# Nanobody changes against competence protein TfoX

The target is competence protein TfoX from Paenibacillaceae.

Target sequence: MLMKKTMGLKNIGAKTEPWLREVGVNGYNDLNRIGSVETYRRLKSMYPDKINLLALYALEAALWNIHWLELAPDVKEQLKHEAQAALANTHNSPD

Starting nanobody, numbered sequentially along the chain: QVQLVESGGGLVQAGGSLRLSCAASGRIFDDYVMGWFRQAQGKEREFVATIKWSGGRTYYTNSVKGRFTISRDDATNTVYLQMNSLKPEDTAIYYCAAGRVGKGGMLRDDEDVDYWGQGTQVTVSS

All structures and binding effects described here come from computer prediction, not laboratory measurement.

## Serine 54 to leucine and tyrosine 59 to valine

Do these CDR2 changes enhance predicted binding over the starting design, our first reference? No, they greatly diminish it. In the reference, Ser54 hydrogen-bonds to the target's Asn32, while Tyr59 hydrogen-bonds to its Glu60 and rests against Trp64, Val75 and Gln78. Both replacements lack a hydroxyl, which may matter, but the candidate cannot be placed reliably.

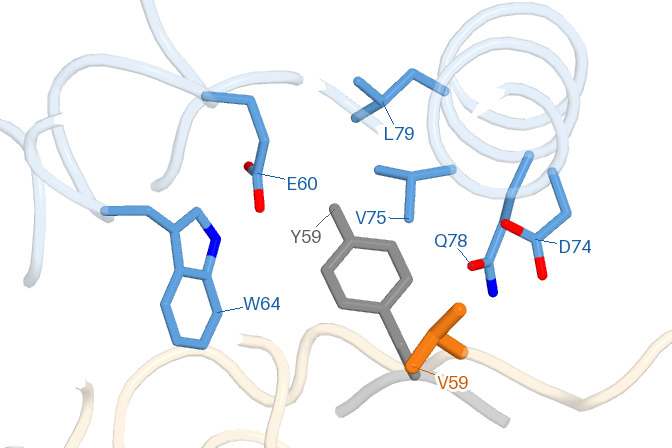
Tyrosine 59 to valine, with the old side chain gray, the new one orange and target residues, including Glu60 and Trp64, blue. Each close-up shows one of several predicted models, with close polar atoms joined by dashes; the text counts only contacts that most of the models share.

## Lysine 52 to arginine and arginine 108 to isoleucine

Is this candidate predicted to bind worse than the reference? Yes, far worse. Lys52 in CDR2 hydrogen-bonds to the target's Tyr28 and Asn32 and lies along Leu63 and Trp64; Arg108 in CDR3 forms a salt bridge with the target's Asp74. Arginine may fit poorly at 52, and isoleucine cannot pair with an acid, but no dependable pose emerges.

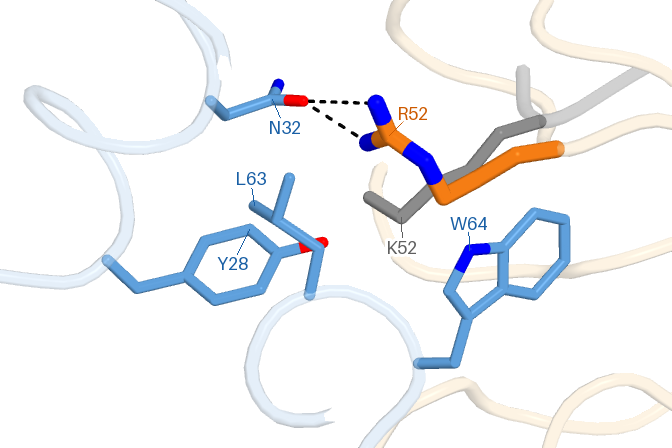
Lysine 52 to arginine, with target Tyr28, Asn32, Leu63 and Trp64.

## Valine 33 to alanine

What effect should we expect from this CDR1 change? A large drop in predicted binding. Val33 touches the target's Trp64, and the smaller alanine may leave that ring less supported in this design, although the candidate's placement is too uncertain to tell.

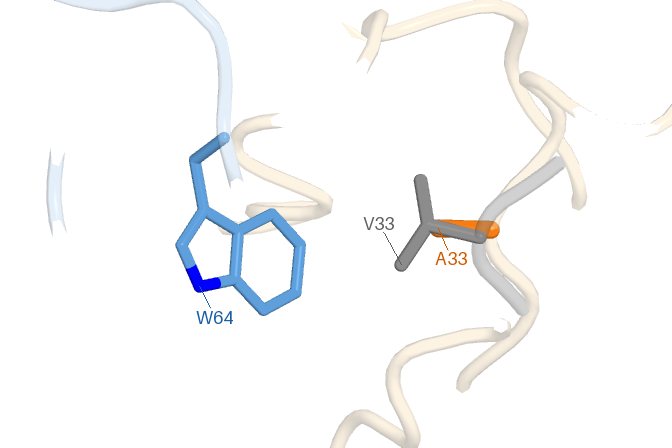
Valine 33 to alanine beside target Trp64, with the candidate laid onto the earlier pose.

## Leucine 107 to glycine

Is this CDR3 change expected to increase affinity? No, it stays about the same. Neither side of the swap makes a lasting target contact, and a new touch between the binder's Arg108 and the target's Val75 brings no evident benefit. The reference keeps leucine.

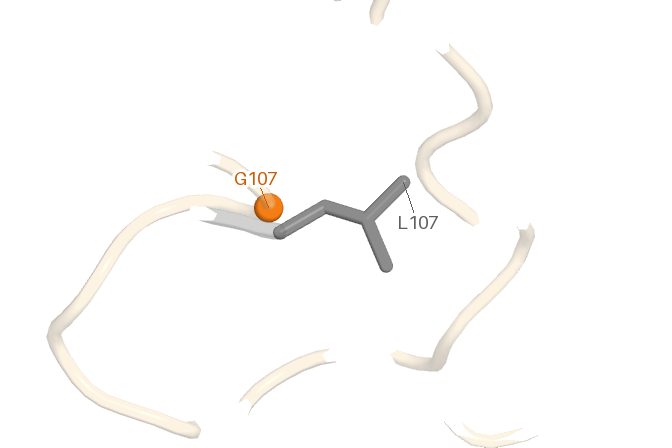
Leucine 107 to glycine, with no target residue near enough to draw.

## Lysine 52 to alanine and valine 101 to isoleucine

How does this pair affect modelled affinity? It decreases. Ala52 still meets the target's Trp64 but gives up the hydrogen bonds to Tyr28 and Asn32 and the contact with Leu63. In CDR3, Val101 sat against the target's Trp64, whereas Ile101 only grazes Trp64 and Asn65. The lost hydrogen bonds are a plausible cause, though the two changes are not separated.

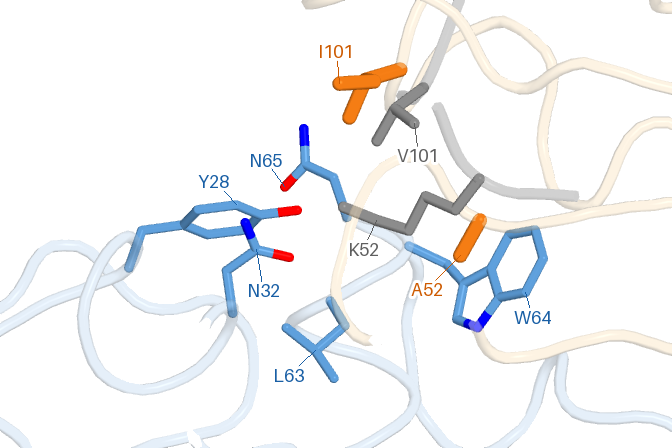
Lysine 52 to alanine and valine 101 to isoleucine, with target Tyr28, Asn32, Trp64 and Asn65.

## Serine 54 to phenylalanine and arginine 57 to glutamine

Is predicted binding enhanced here? No, it is diminished, and the pose is uncertain. Arg57 in CDR2 forms salt bridges with Glu60 and Glu82, both on target helices, which neutral glutamine cannot do. Phenylalanine also removes the hydroxyl beside the target's Asn32, so either change could contribute.

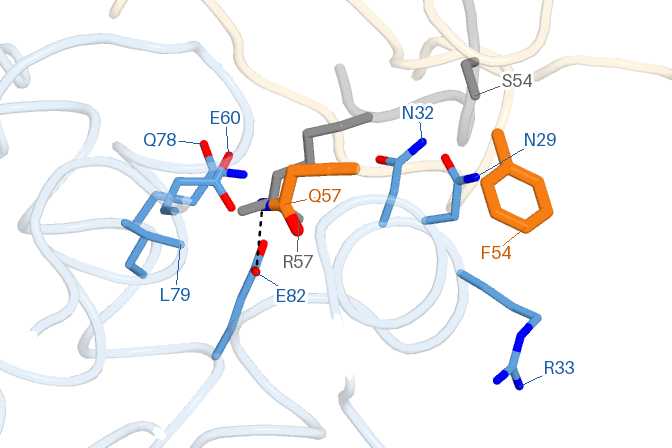
Serine 54 to phenylalanine and arginine 57 to glutamine, with target Asn32, Glu60 and Glu82.

## Serine 54 to tyrosine

Is this single change predicted to bind worse than the reference? Yes, it is worse. Tyrosine has a hydroxyl too, but at the far end of a large ring, probably out of position to replace serine's bond to the target's Asn32. No trustworthy pose is available to check this.

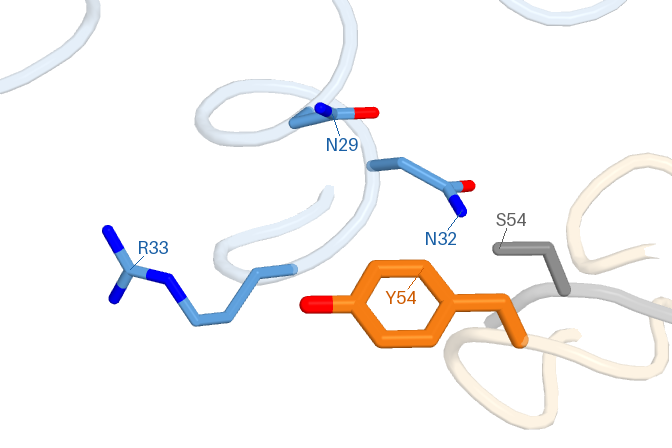
Serine 54 to tyrosine, with target Asn29, Asn32 and Arg33.

## Glycine 99 to serine and valine 101 to isoleucine

What should these CDR3 changes do to binding? They are expected to enhance it, and this candidate becomes the reference. The longer Ile101 keeps the contact with the target's Trp64 and extends to Asn65, while the binder's Arg57 also reaches Trp64. Position 99 has no persistent target contact before or after, but serine might stiffen the loop. Neither change can take the credit alone.

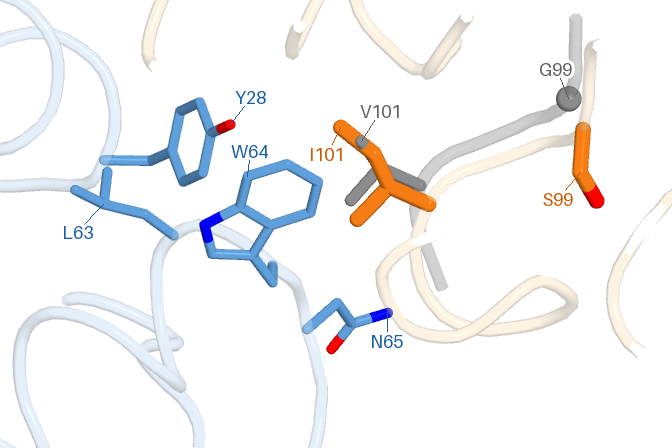
Glycine 99 to serine and valine 101 to isoleucine, with target Leu63, Trp64 and Asn65.

## Serine 54 to proline and arginine 108 to threonine

Should affinity increase with this pair? No, a large decrease is expected. Pro54 touches the target's Asn32 without hydrogen-bonding, and Thr108 loses the salt bridge to Asp74. The binder's Tyr59 also leaves the target's Glu60, Trp64 and Gln78 for Ala72, suggesting that the whole interface shifts.

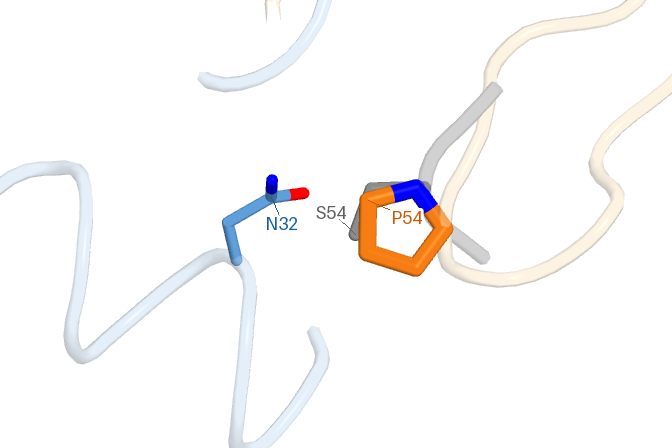
Serine 54 to proline beside target Asn32, with the old binder laid onto the new pose.

## Serine 54 to arginine and isoleucine 101 to proline

What happens to computed affinity now? Nothing discernible, so the reference stands. Arg54 merely brushes the target's Asn32, the binder's Lys52 loses its bond to that residue, and Pro101 no longer holds Trp64 or Asn65. However, the backbones of the binder's Gly102 and Gly105 gain hydrogen bonds to the target's Asn65 and Trp64, respectively, which may offset the losses.

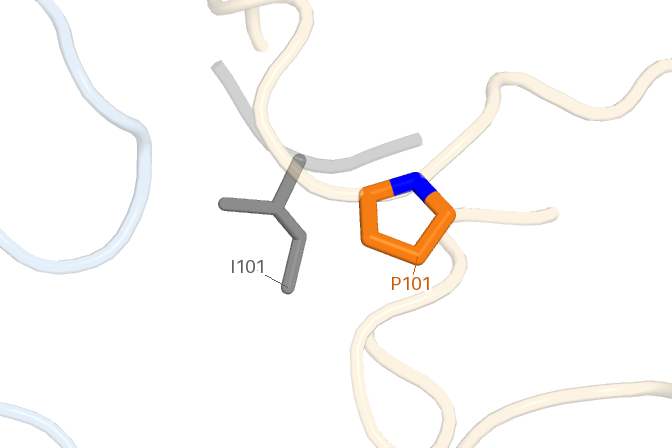
Isoleucine 101 to proline, with the old binder laid onto the new pose and no target residue near enough to draw.

## Phenylalanine 29 to aspartate and valine 33 to alanine

Do these CDR1 changes enhance predicted binding? Yes, and both are carried into the new reference. Ala33 still touches the target's Trp64, and position 29 makes no stable target contact as either residue. The binder's Arg57 slips off Trp64 and its Ile101 off Asn65, so the contacts do not explain the gain. Ala33 fared badly alone in the starting design; its effect seems to depend on Asp29, the retained CDR3 changes, or both.

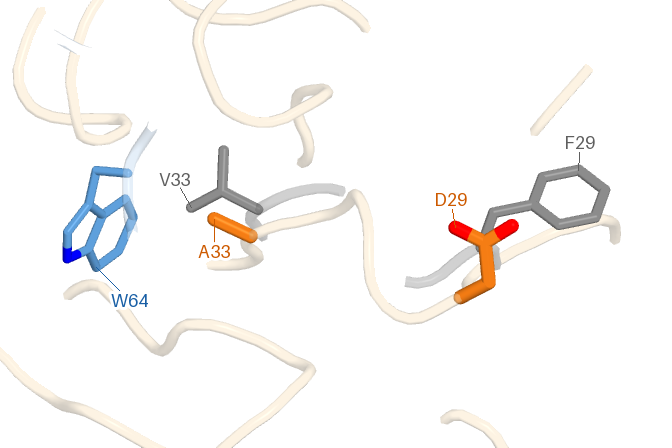
Phenylalanine 29 to aspartate and valine 33 to alanine, with target Trp64.

## Tyrosine 59 to leucine and arginine 108 to glutamine

Is this candidate a worse binder than the reference in the model? Yes, by a wide margin. Leu59 keeps the target's Val75 but loses Trp64, Gln78 and the hydrogen bond to Glu60. Uncharged Gln108 trades the salt bridge with the target's Asp74 for a glancing touch on Ala72. Both positions thus lose an acidic partner.

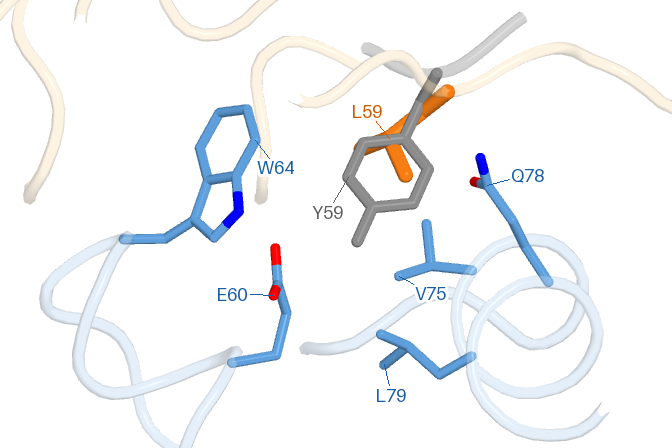
Tyrosine 59 to leucine, with target Glu60, Trp64, Val75 and Gln78.

## Arginine 57 to tyrosine and methionine 106 to isoleucine

What is the expected effect of this pair? Much weaker binding, with no convincing pose. Tyrosine offers no charge to the target's Glu60 and Glu82. Met106 in CDR3 nestles among the target's Trp64, Ile66, Leu71 and Val75, a hydrophobic patch that shorter, branched isoleucine may fill less well.

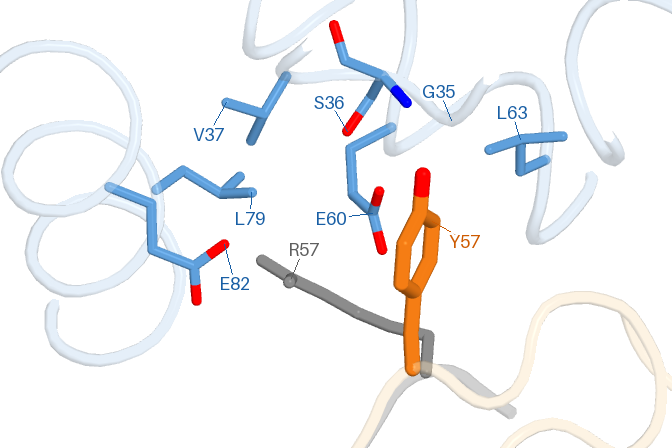
Arginine 57 to tyrosine near target Glu60 and Glu82, with the candidate laid onto the earlier pose.

## Serine 54 to tyrosine in the current reference

Is tyrosine expected to increase affinity in this setting? No, a decrease is predicted. Tyr54 leans on the target's Asn32 and makes a backbone hydrogen bond with it, but serine's side-chain bond is gone. The added bulk apparently does not make up for it.

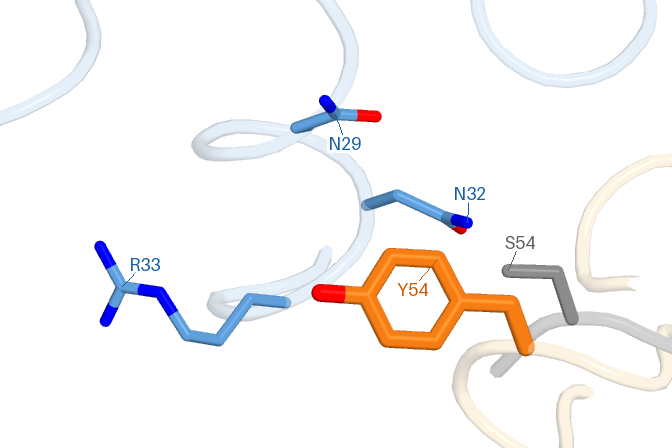
Serine 54 to tyrosine, with target Asn29, Asn32 and Arg33.

## Threonine 58 to serine

How does this CDR2 change affect predicted affinity? It makes no clear difference, and threonine stays. Thr58 has a backbone hydrogen bond with the target's Gln78, while Ser58 hardly reaches that residue, suggesting the bond contributes little.

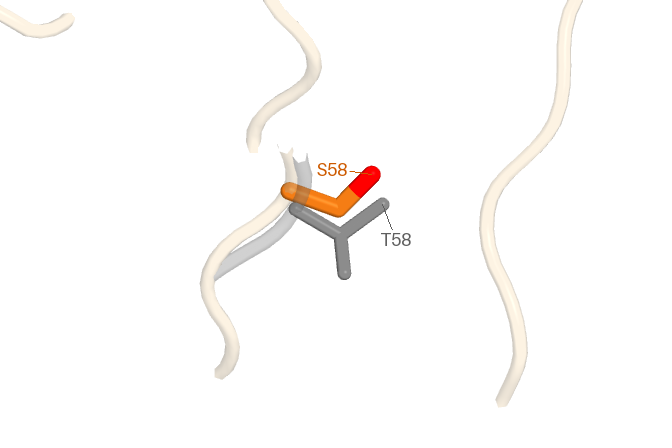
Threonine 58 to serine, with no target residue near enough to draw.

## Lysine 52 to aspartate and arginine 108 to glycine

Does this pair enhance modelled binding? No, it diminishes it sharply. Short, negative aspartate is unlikely to reproduce lysine's bonds to the target's Tyr28 and Asn32, and glycine has no side chain to offer Asp74. The pose is too doubtful to apportion the loss.

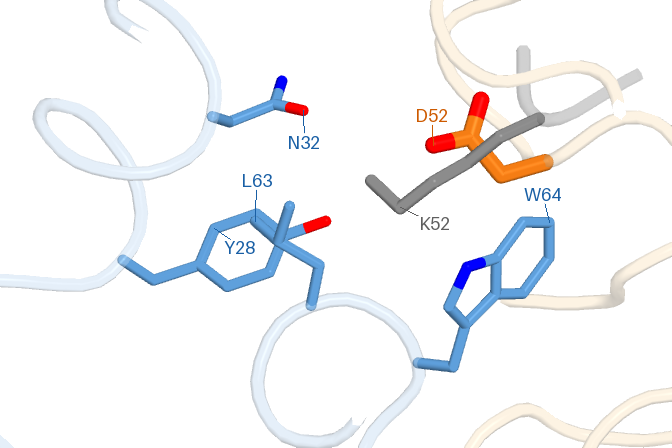
Lysine 52 to aspartate, with target Tyr28, Asn32, Leu63 and Trp64.

## Arginine 57 to isoleucine

Is this candidate predicted to be worse than the reference? Yes, much worse. Ile57 touches the target's Glu60, but the salt bridges to Glu60 and Glu82 vanish, as does a backbone bond between the binder's Gly102 and the target's Trp64. Together with the glutamine and tyrosine candidates, this suggests a need for positive charge here.

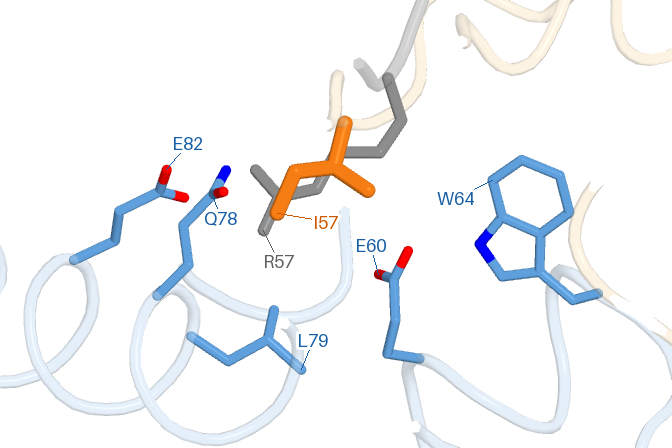
Arginine 57 to isoleucine, with target Glu60, Trp64 and Glu82.

## Tyrosine 59 to leucine

What should leucine do on its own? It is expected to weaken binding greatly. Again only the contact with the target's Val75 survives, and closer packing of the binder's Arg57 against Glu60 and Trp64 does not compensate. The site appears to need tyrosine's broad ring, its hydroxyl, or both.

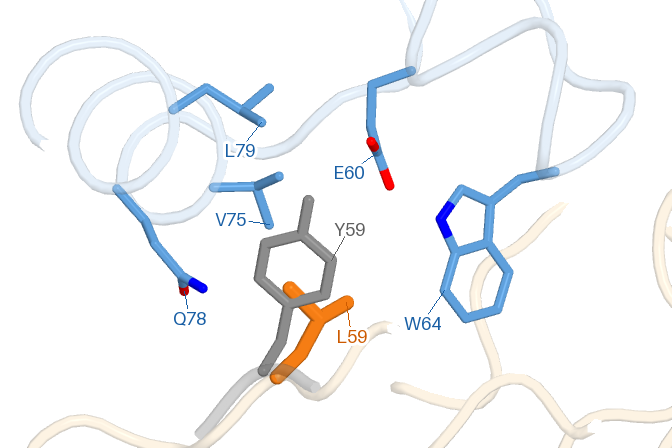
Tyrosine 59 to leucine, with target Glu60, Trp64, Val75 and Gln78.

## Glycine 102 to serine

Is this CDR3 change expected to increase affinity? Yes, and it is kept. Gly102 bonded backbone to backbone with the target's Trp64. Ser102 instead makes a backbone hydrogen bond with Asn65, in a target loop, while the binder's Gly105 takes over the bond to Trp64 and its Arg57 regains contact with that residue. Serine may favor a loop shape that fits this edge better.

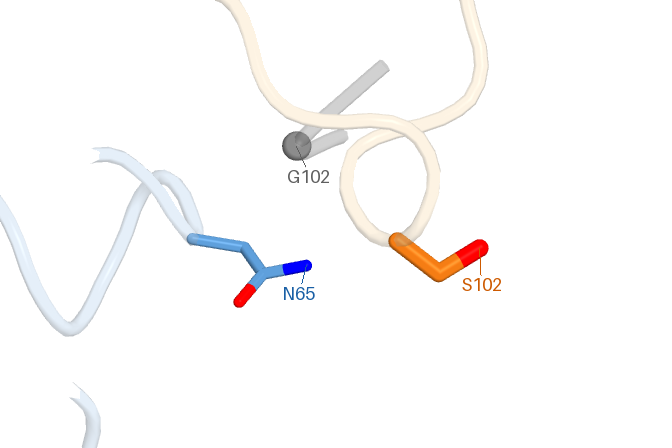
Glycine 102 to serine beside target Asn65, with the old binder laid onto the new pose.

## What the predictions favor

The best design carries Asp29, Ala33, Ser99, Ile101 and Ser102. It has a confidently modelled interface and is predicted to bind far better than the start.

Final sequence: QVQLVESGGGLVQAGGSLRLSCAASGRIDDDYAMGWFRQAQGKEREFVATIKWSGGRTYYTNSVKGRFTISRDDATNTVYLQMNSLKPEDTAIYYCAASRISKGGMLRDDEDVDYWGQGTQVTVSS

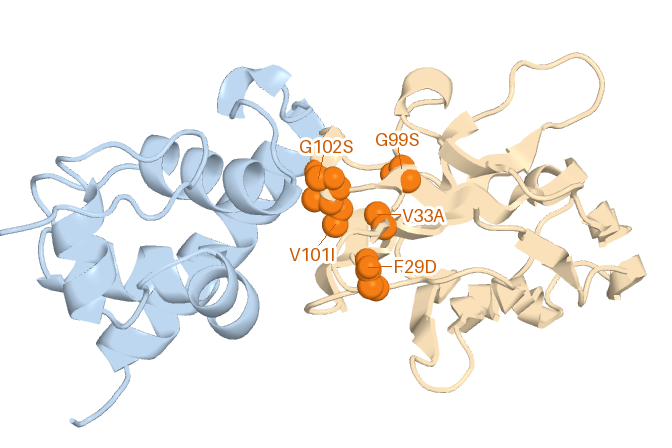
The final complex, with the target pale blue, the binder pale orange and side chains that differ from the start as orange spheres.

The predictions favor a binder that surrounds the target's Trp64, here with Ala33, Lys52, Arg57, Tyr59, Ile101 and Met106. The clearest preferences are arginine at 57, facing the target's Glu60 and Glu82, and tyrosine at 59, bonding to Glu60 while covering the nearby surface. Small, polar serine suits position 54 beside the target's Asn32, although arginine is tolerated there alongside Pro101. In CDR3, Ser102 is favored, with backbone bonds to the target's Trp64 and Asn65.

Lys52 for the target's Tyr28 and Asn32, Met106 for its hydrophobic patch and Arg108 for its Asp74 also look worth keeping, though each is only ever changed alongside another residue.

The predictions disfavor neutral side chains at 57, aliphatic ones at 59 and aromatic ones at 54. They also caution against judging a change apart from its setting, since Ala33 and Ile101 each appear in both a weaker candidate and the best design.